# A nanobody against gamma-butyrobetaine dioxygenase

A lone tryptophan, set in a helix, stood out at a site otherwise built from strands and loops. The site belonged to the gamma-butyrobetaine dioxygenase of Maioricimonas rarisocia, and the binder was a nanobody of 120 residues.

Target sequence: MASIPSNIRALSEEHVLELTWPDGRVQRIPFVYLRGECPCAECVHEVTGEKLIDVDSIPRDVHPTKLGLSGNYALRIVWSDGHFAGLYTWDRLSGLKESGPDAAR

Starting nanobody: QVQLQESGGGLVQAGGSLRLSCAASGSISSIFLMGWYRQAPGKEREFVAGILSGGGTAYADSVKGRFTISRDNDTVYLQMNSLKPEDTAVYYCAARGFTIGSKREDLAYWGQGTQVTVSS

A model of the two together, with the target as the first chain:
């Protein structure tokens, strides 16, 4: 189980969500990639795990408009394309790659 | 618009304990994380422990098992047990809001710091 981050920043000029972890590691996740990795039932099939979202349809300028917490276990992100159902657990965030969707699969 | 007041620092022998307190006031509803950082002479400020508004906690590896962060309303505590000379530093309370948009600086508020000195 990943610990909580020590800082979270949505950096619009760099188009990344930046997470600082307690050990000092800085993780930078591109917004488009993060949006495509949304785990909600609209984006991922609950039974098969298959992505339901068309990653090519994600606006290149997609960005968070609001950040919040869900309890002690997840980050809630409201996206500029209107999507807001996704809860990103700390474990999921810590495991995301810093590369774009094509490189991450 | 958020003010943080630390207390509880001091001098203690190795193996001893101290409890730091941080009282927050002002516009605290926007704060998602409160915690403690420390800075020893000649070193950069480093994360020690943090607590989310929702209750989750995190610790630097160097303090796990010895330090415990907790919160009672707007006051955050750091219980520091089994203190070592290496824990000697100025301890700062910090409160962080989410940063979104073109701002490059953290939305962070800091206390004035409290000295902790651990003698061998």
């Amino acid at each position: 189980m990943a610990s909580i981050p020590s800082n979270i920043r949505a950096l619009s000029e760099e188009h990344v969500l930046e997470l600082t972890w307690p050990d000092g590691r800085v993780q930078r996740i591109p917004f488009v990639y993060l949006r495509g990795e949304c785990p909600c039932a609209e984006c991922v099939h609950e039974v098969t795990g298959e992505k339901l979202i068309d990653v090519d349809s994600i606006p290149r300028d997609v960005h968070p408009t609001k950040l919040g917490l869900s309890g002690n276990y997840a980050l809630r992100i409201v996206w500029s394309d209107g999507h807001f159902a996704g809860l990103y657990t700390w474990d999921r965030l810590s495991g995301l790659k810093e590369s774009g969707p094509d490189a991450a699969r | 618009q958020v003010q943080l007041q630390e207390s509880g620092g001091g001098l203690v022998q190795a193996g001893g304990s101290l409890r730091l307190s941080c009282a927050a006031s002002g516009s605290i509803s926007s704060i998602f994380l409160m915690g403690w950082y420390r800075q020893a002479p000649g070193k950069e400020r480093e994360f020690v422990a943090g607590i989310l508004s929702g209750g989750g906690t995190a610790y630097a590896d160097s303090v796990k098992g010895r330090f415990t962060i907790s919160r009672d309303n707007d006051t955050v505590y750091l219980q520091m047990n089994s203190l070592k000379p290496e824990d000697t530093a100025v301890y700062y309370c910090a409160a962080r809001g989410f940063t979104i948009g073109s701002k490059r600086e953290d939305l962070a508020y800091w206390g004035q710091g409290t000295q902790v000195t651990v003698s061998s």

All structures, and every verdict on whether binding rose, fell or held, came from computation rather than measurement. Residues were numbered sequentially along each chain, without an antibody numbering scheme. Each step made replacements in the current lead, initially the starting nanobody, and was compared with it.

## The hydrophobic patch and its borders

Predicted binding after F98->Y was far worse than that of the current lead. The binder's F98, in CDR3, had rested on target I8, L67, G68, L69 and L75, and the variant could not be placed reliably. Tyrosine added only a hydroxyl, for which this nonpolar patch probably offered little room or no partner.

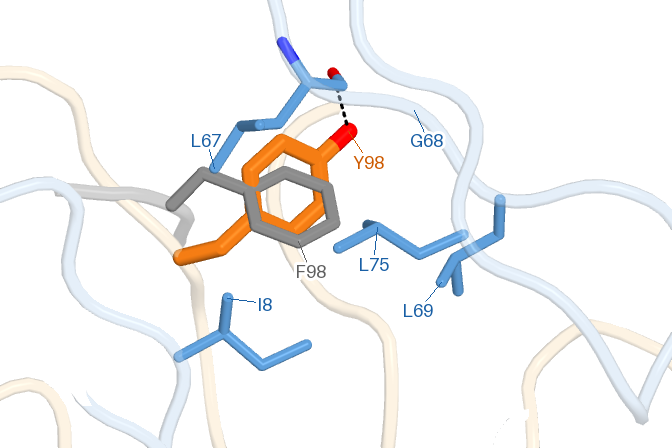
F98->Y beside target I8, L67, G68, L69 and L75, with the old side chain gray, the new one orange and the target's residues blue. These views use one predicted model apiece and draw its polar contacts as dashes; the discussion ignores those that don't recur across predictions.

F32->N and D106->H together yielded a far looser predicted binder. F32, in CDR1, had lain against target N7, I8 and L69, while D106, in CDR3, had hydrogen-bonded to target N7. With no dependable model of the complex, the loss could have reflected either contact or both.

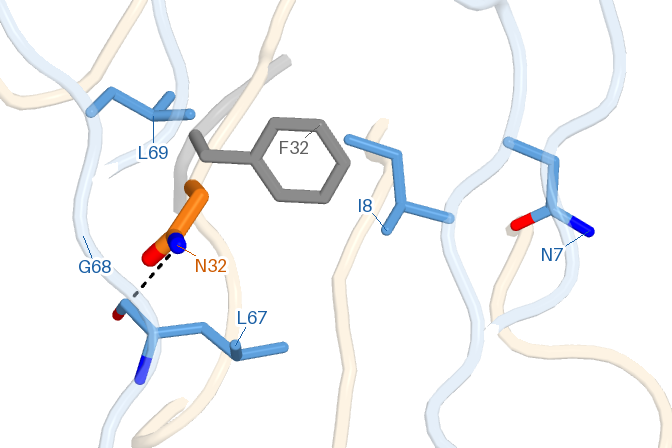
F32->N near target N7, I8 and L69.

F32->G alone rendered the binder less potent in prediction, and left its position uncertain. Glycine removed the ring that had covered target I8 and L69, suggesting that this nonpolar cover mattered in its own right.

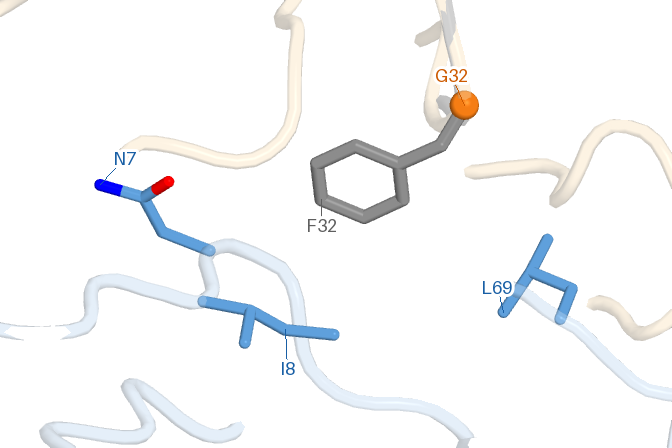
F32->G with target N7, I8 and L69.

## CDR2 and the target's N-terminal strand

Computed binding after G56->T, Y59->H and R96->H was much poorer, and no trustworthy arrangement emerged. In CDR2, G56 had only grazed target I4 and N72, and Y59 target P22. R96, in CDR3, had hydrogen-bonded to the backbone of target S6 and leaned on N7. The shorter histidine may have lacked that reach, although the replacements were not separated.

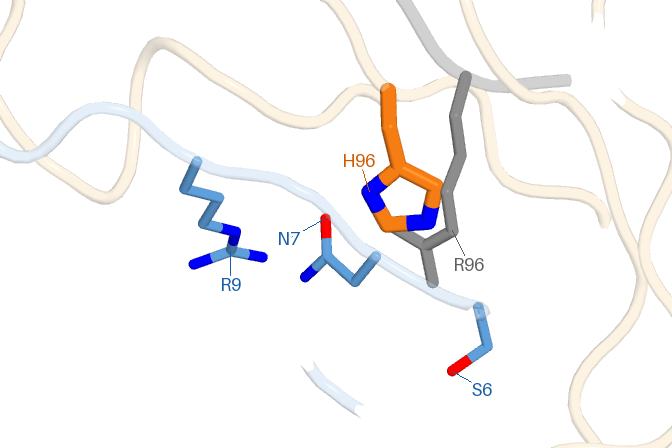
R96->H near target S6, N7 and R9.

G56->D with T99->S also gave a far weaker predicted binder, without a settled orientation. The binder's T99 had touched target R9 and made a backbone-to-backbone hydrogen bond with A10. Serine could in principle keep that bond, but lacked the branching that favors an extended strand. Aspartate at 56, bringing charge near target I4, was another possible cause.

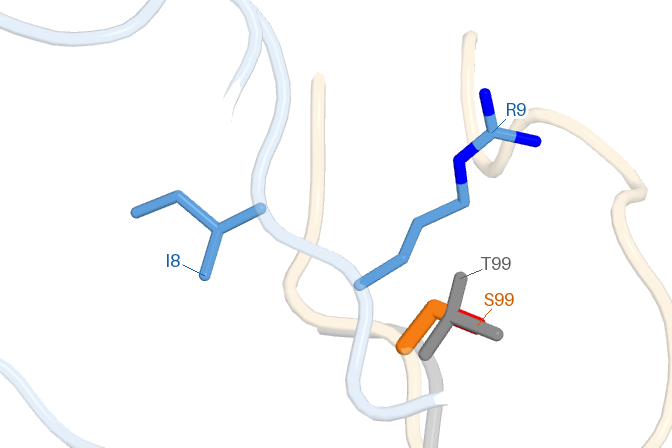
T99->S beside target I8 and R9.

## CDR3 across the strands

F98->L left the binder about equally potent in prediction, and the current lead was retained. Leucine still met target I8, L67 and G68 but lost L69 and L75, and the binder's T99 slipped off target R9. Set against the tyrosine result, this suggested that nonpolar character mattered more here than an aromatic ring.

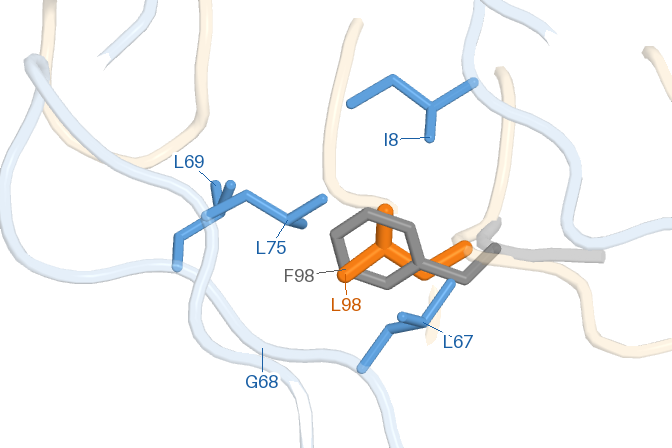
F98->L among target I8, L67, G68, L69 and L75.

Predicted binding after I100->F and L107->N was better, and this variant became the current lead. F100 kept the isoleucine's contacts with target A10, K66 and L67 and extended to P64 and T65. L107 had made no lasting contact, whereas N107 hydrogen-bonded to target N7 and the backbone of I8, and lay against R9. A broader ring and an amide suited to a strand's polar edge plausibly outweighed the loss of binder T99's contact with target R9 and of binder G101's bond to target A10. Neither replacement could be credited alone.

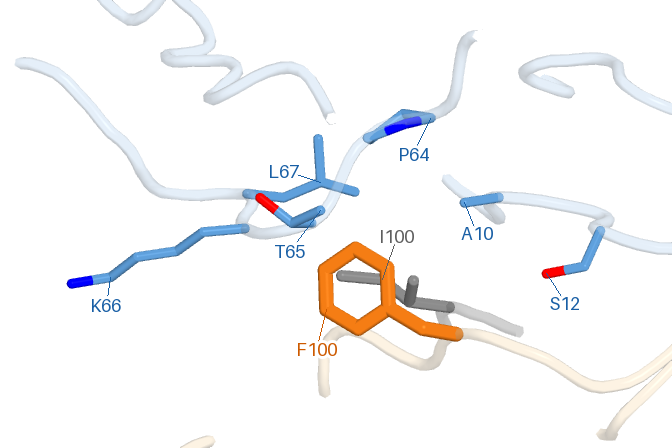
I100->F with target A10, S12, P64, T65, K66 and L67.

G56->F, A58->L and N107->L yielded a much looser predicted binder that could not be positioned with confidence. The binder's small A58 had fitted against target I4 and P22, so extra bulk there and at 56 may have crowded the interface. Leucine at 107 also gave up the amide's hydrogen bonds.

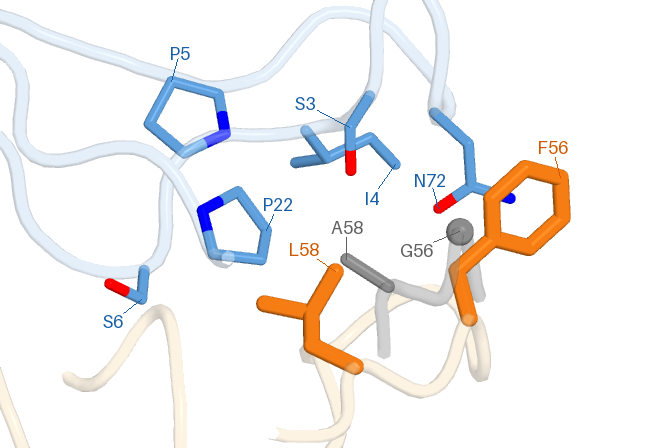
A58->L and G56->F near target I4, P5, P22 and N72.

R96->Y with F100->N made the binder far less potent by computation, with no reliable complex. The pair removed the arginine's bond to the backbone of target S6 and put a small polar group where a ring had spanned target A10 and P64 through L67. Either could have been costly.

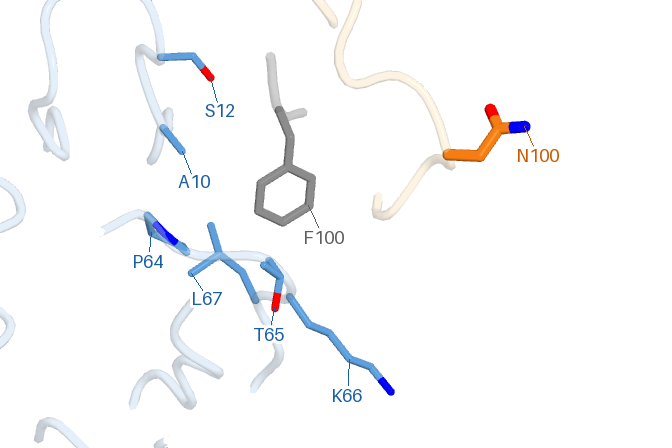
F100->N, laid onto the earlier design's pose, with target A10 and P64 through L67.

Modelled binding after G50->S and F98->M fell far below that of the current lead, and the fit was unresolved. G50, in CDR2, had merely brushed target I4. Since leucine had been tolerated at 98, loss of the ring was an incomplete explanation. Methionine's flexibility or crowding by the serine may have contributed.

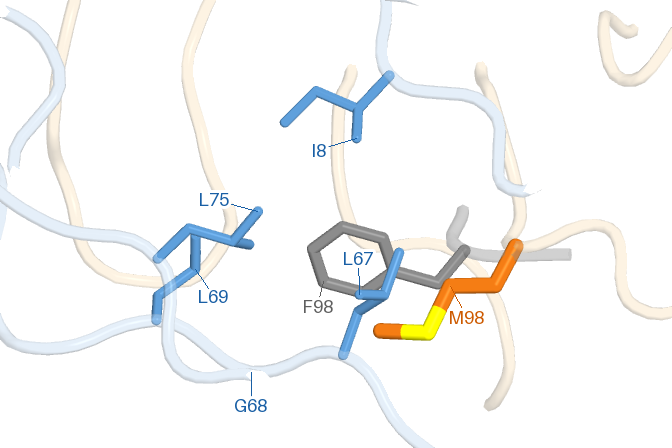
F98->M beside target I8, L67, G68, L69 and L75.

F98->L combined with N107->Y produced a far weaker predicted binder, again of uncertain placement. The earlier tolerance of leucine cast suspicion on the tyrosine, which replaced a compact amide bonded to target N7 and I8. That tolerance, however, had been seen in a different lead.

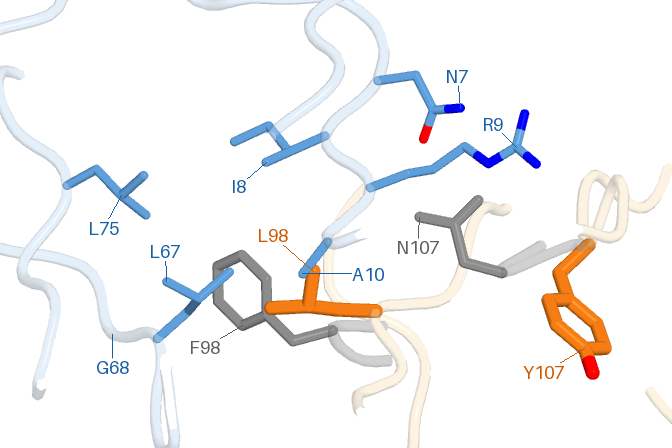
F98->L and N107->Y near target N7, I8, R9, L67 and L75.

## Around W90, I4 and N7

L52->K, G56->W and Y59->H sharply reduced predicted potency and left no credible pose. The binder's L52, in CDR2, had nestled against target I4, L69, N72 and the tryptophan, W90. A charge in this largely nonpolar setting was a likely liability, though so was a large ring at 56.

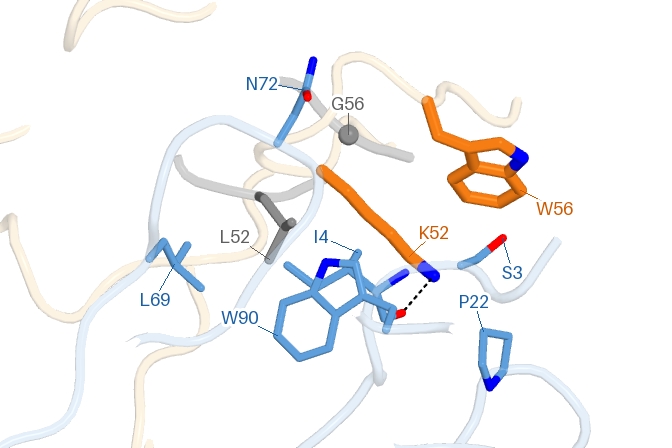
L52->K and G56->W near target I4, L69, N72 and W90.

Expected binding after G56->F, R96->G and E105->D was far worse, with no dependable structure. E105, in CDR3, had bonded to target R9 through its backbone, which aspartate could in principle preserve. The stripped arginine and the added bulk near target I4 were therefore the likelier causes.

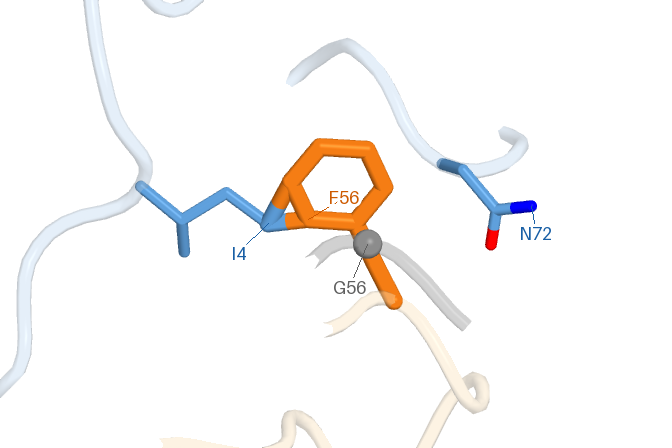
G56->F beside target I4 and N72.

R96->N by itself yielded a much looser predicted binder that found no assured position. Asparagine could donate hydrogen bonds, but lacked the length and charge of the arginine that had reached target S6 and N7. Polarity alone was apparently insufficient, which fitted every earlier variant altered at 96.

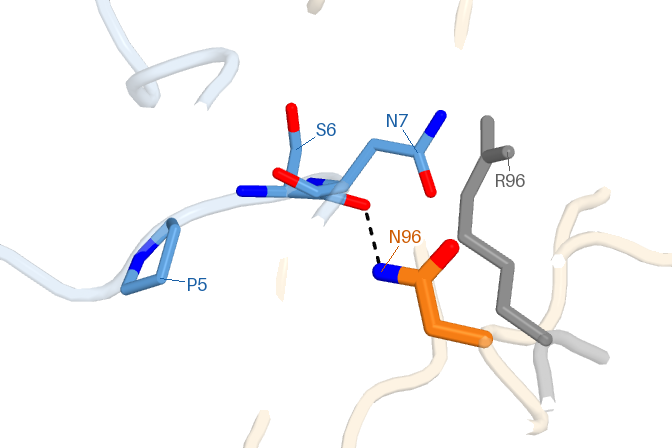
R96->N with target P5, S6 and N7.

## The S12 to E14 loop and the flanking contacts

K103->N raised the binder's predicted potency and was carried forward. The lysine, in CDR3, had only rested against target E14, whereas asparagine also hydrogen-bonded to it through both side chain and backbone. The binder's G101 gained backbone bonds with target A10 and E13, and its S102 settled against E13. The shorter residue seemed to seat the loop more closely, despite giving up a positive charge beside a glutamate.

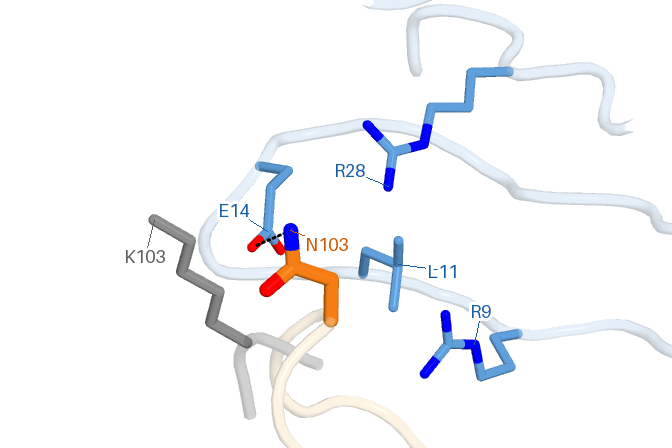
K103->N, with the old binder laid onto the new pose, near target R9, L11, E14 and R28.

Computed binding after L33->V, G97->E and N103->S was better, and all three entered the current lead. S103 kept the hydrogen bonds to target E14, lost the packing against it, and added a backbone bond to target R9. V33, in CDR1, only skimmed target S6, on which leucine had rested. Position 97, in CDR3, made no persistent contact before or after. The contacts pointed toward the serine, but did not isolate it.

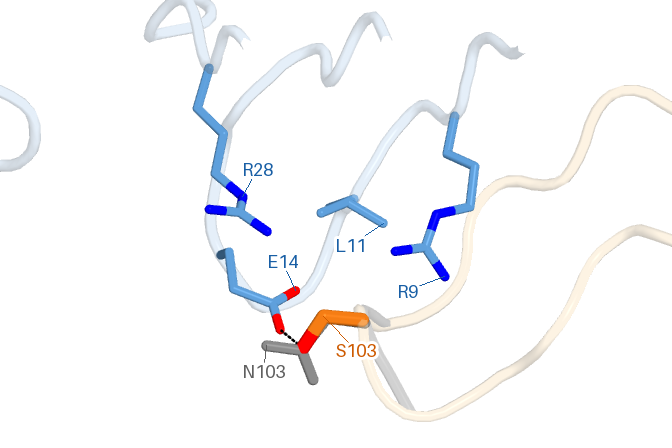
N103->S beside target R9, L11, E14 and R28.

R96->G with S103->A gave a far weaker predicted binder, with no reliable placement. By then R96 only leaned on target N7. Glycine removed that contact, and alanine removed the hydroxyl bonded to target E14. The earlier results at 96 left the alanine's share unclear.

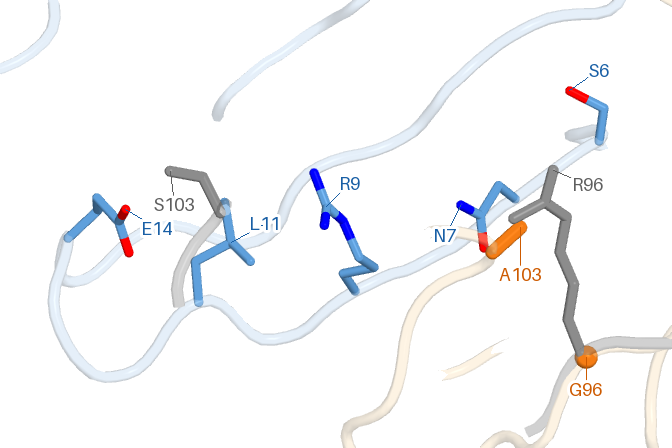
S103->A and R96->G, laid onto the earlier design's pose, with target S6, N7, R9 and E14.

F32->Y, G54->D and S103->G rendered the binder far less potent in prediction, and the complex was again ill defined. F32 had lain on target I8, and G54, in CDR2, had skirted target L69, G71 and N72. Polar additions near these surfaces, or loss of the serine's bond to target E14, could each have contributed.

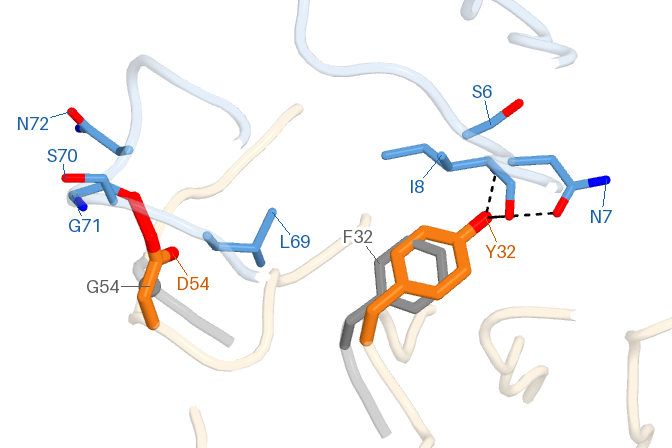
F32->Y and G54->D near target I8, L69, G71 and N72.

## The interface as a whole

The best design carried L33->V, G97->E, I100->F, K103->S and L107->N. It was predicted to bind far better than the starting nanobody, through a confidently modelled interface.

Final nanobody: QVQLQESGGGLVQAGGSLRLSCAASGSISSIFVMGWYRQAPGKEREFVAGILSGGGTAYADSVKGRFTISRDNDTVYLQMNSLKPEDTAVYYCAAREFTFGSSREDNAYWGQGTQVTVSS

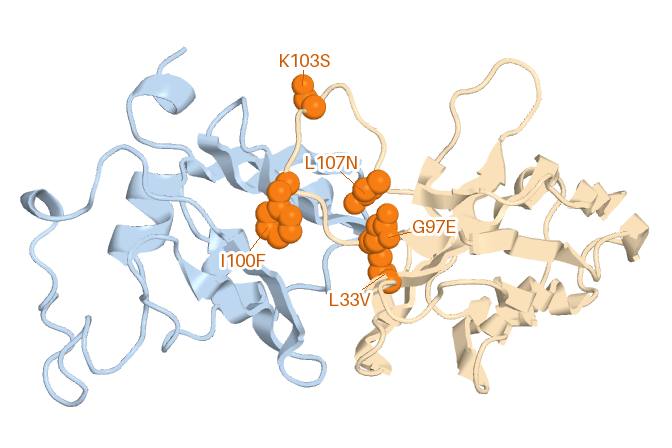
The final complex, with the target pale blue, the binder pale orange and the side chains differing from the start as orange spheres.

The predictions favored nonpolar side chains over the target's hydrophobic surfaces. The binder's F98, for which leucine could substitute in the starting design, covered the patch around target I8 and L69, and F32 added cover on I8. Binder F100 spanned target P64 through L67, L52 met target W90, and the framework's F47 rested on target S6 and P22.

Along the target's N7 to E14 stretch, they favored backbone pairing by binder residues 99 to 101, arginine at 96, and small hydrogen-bonding side chains: serine or asparagine at 103 and asparagine at 107. They disfavored a hydroxyl on the ring at 98, removal of the ring at 32, and every substitute tried for R96. Bulk or charge in CDR2 also fared poorly, although it was only ever tested alongside other replacements.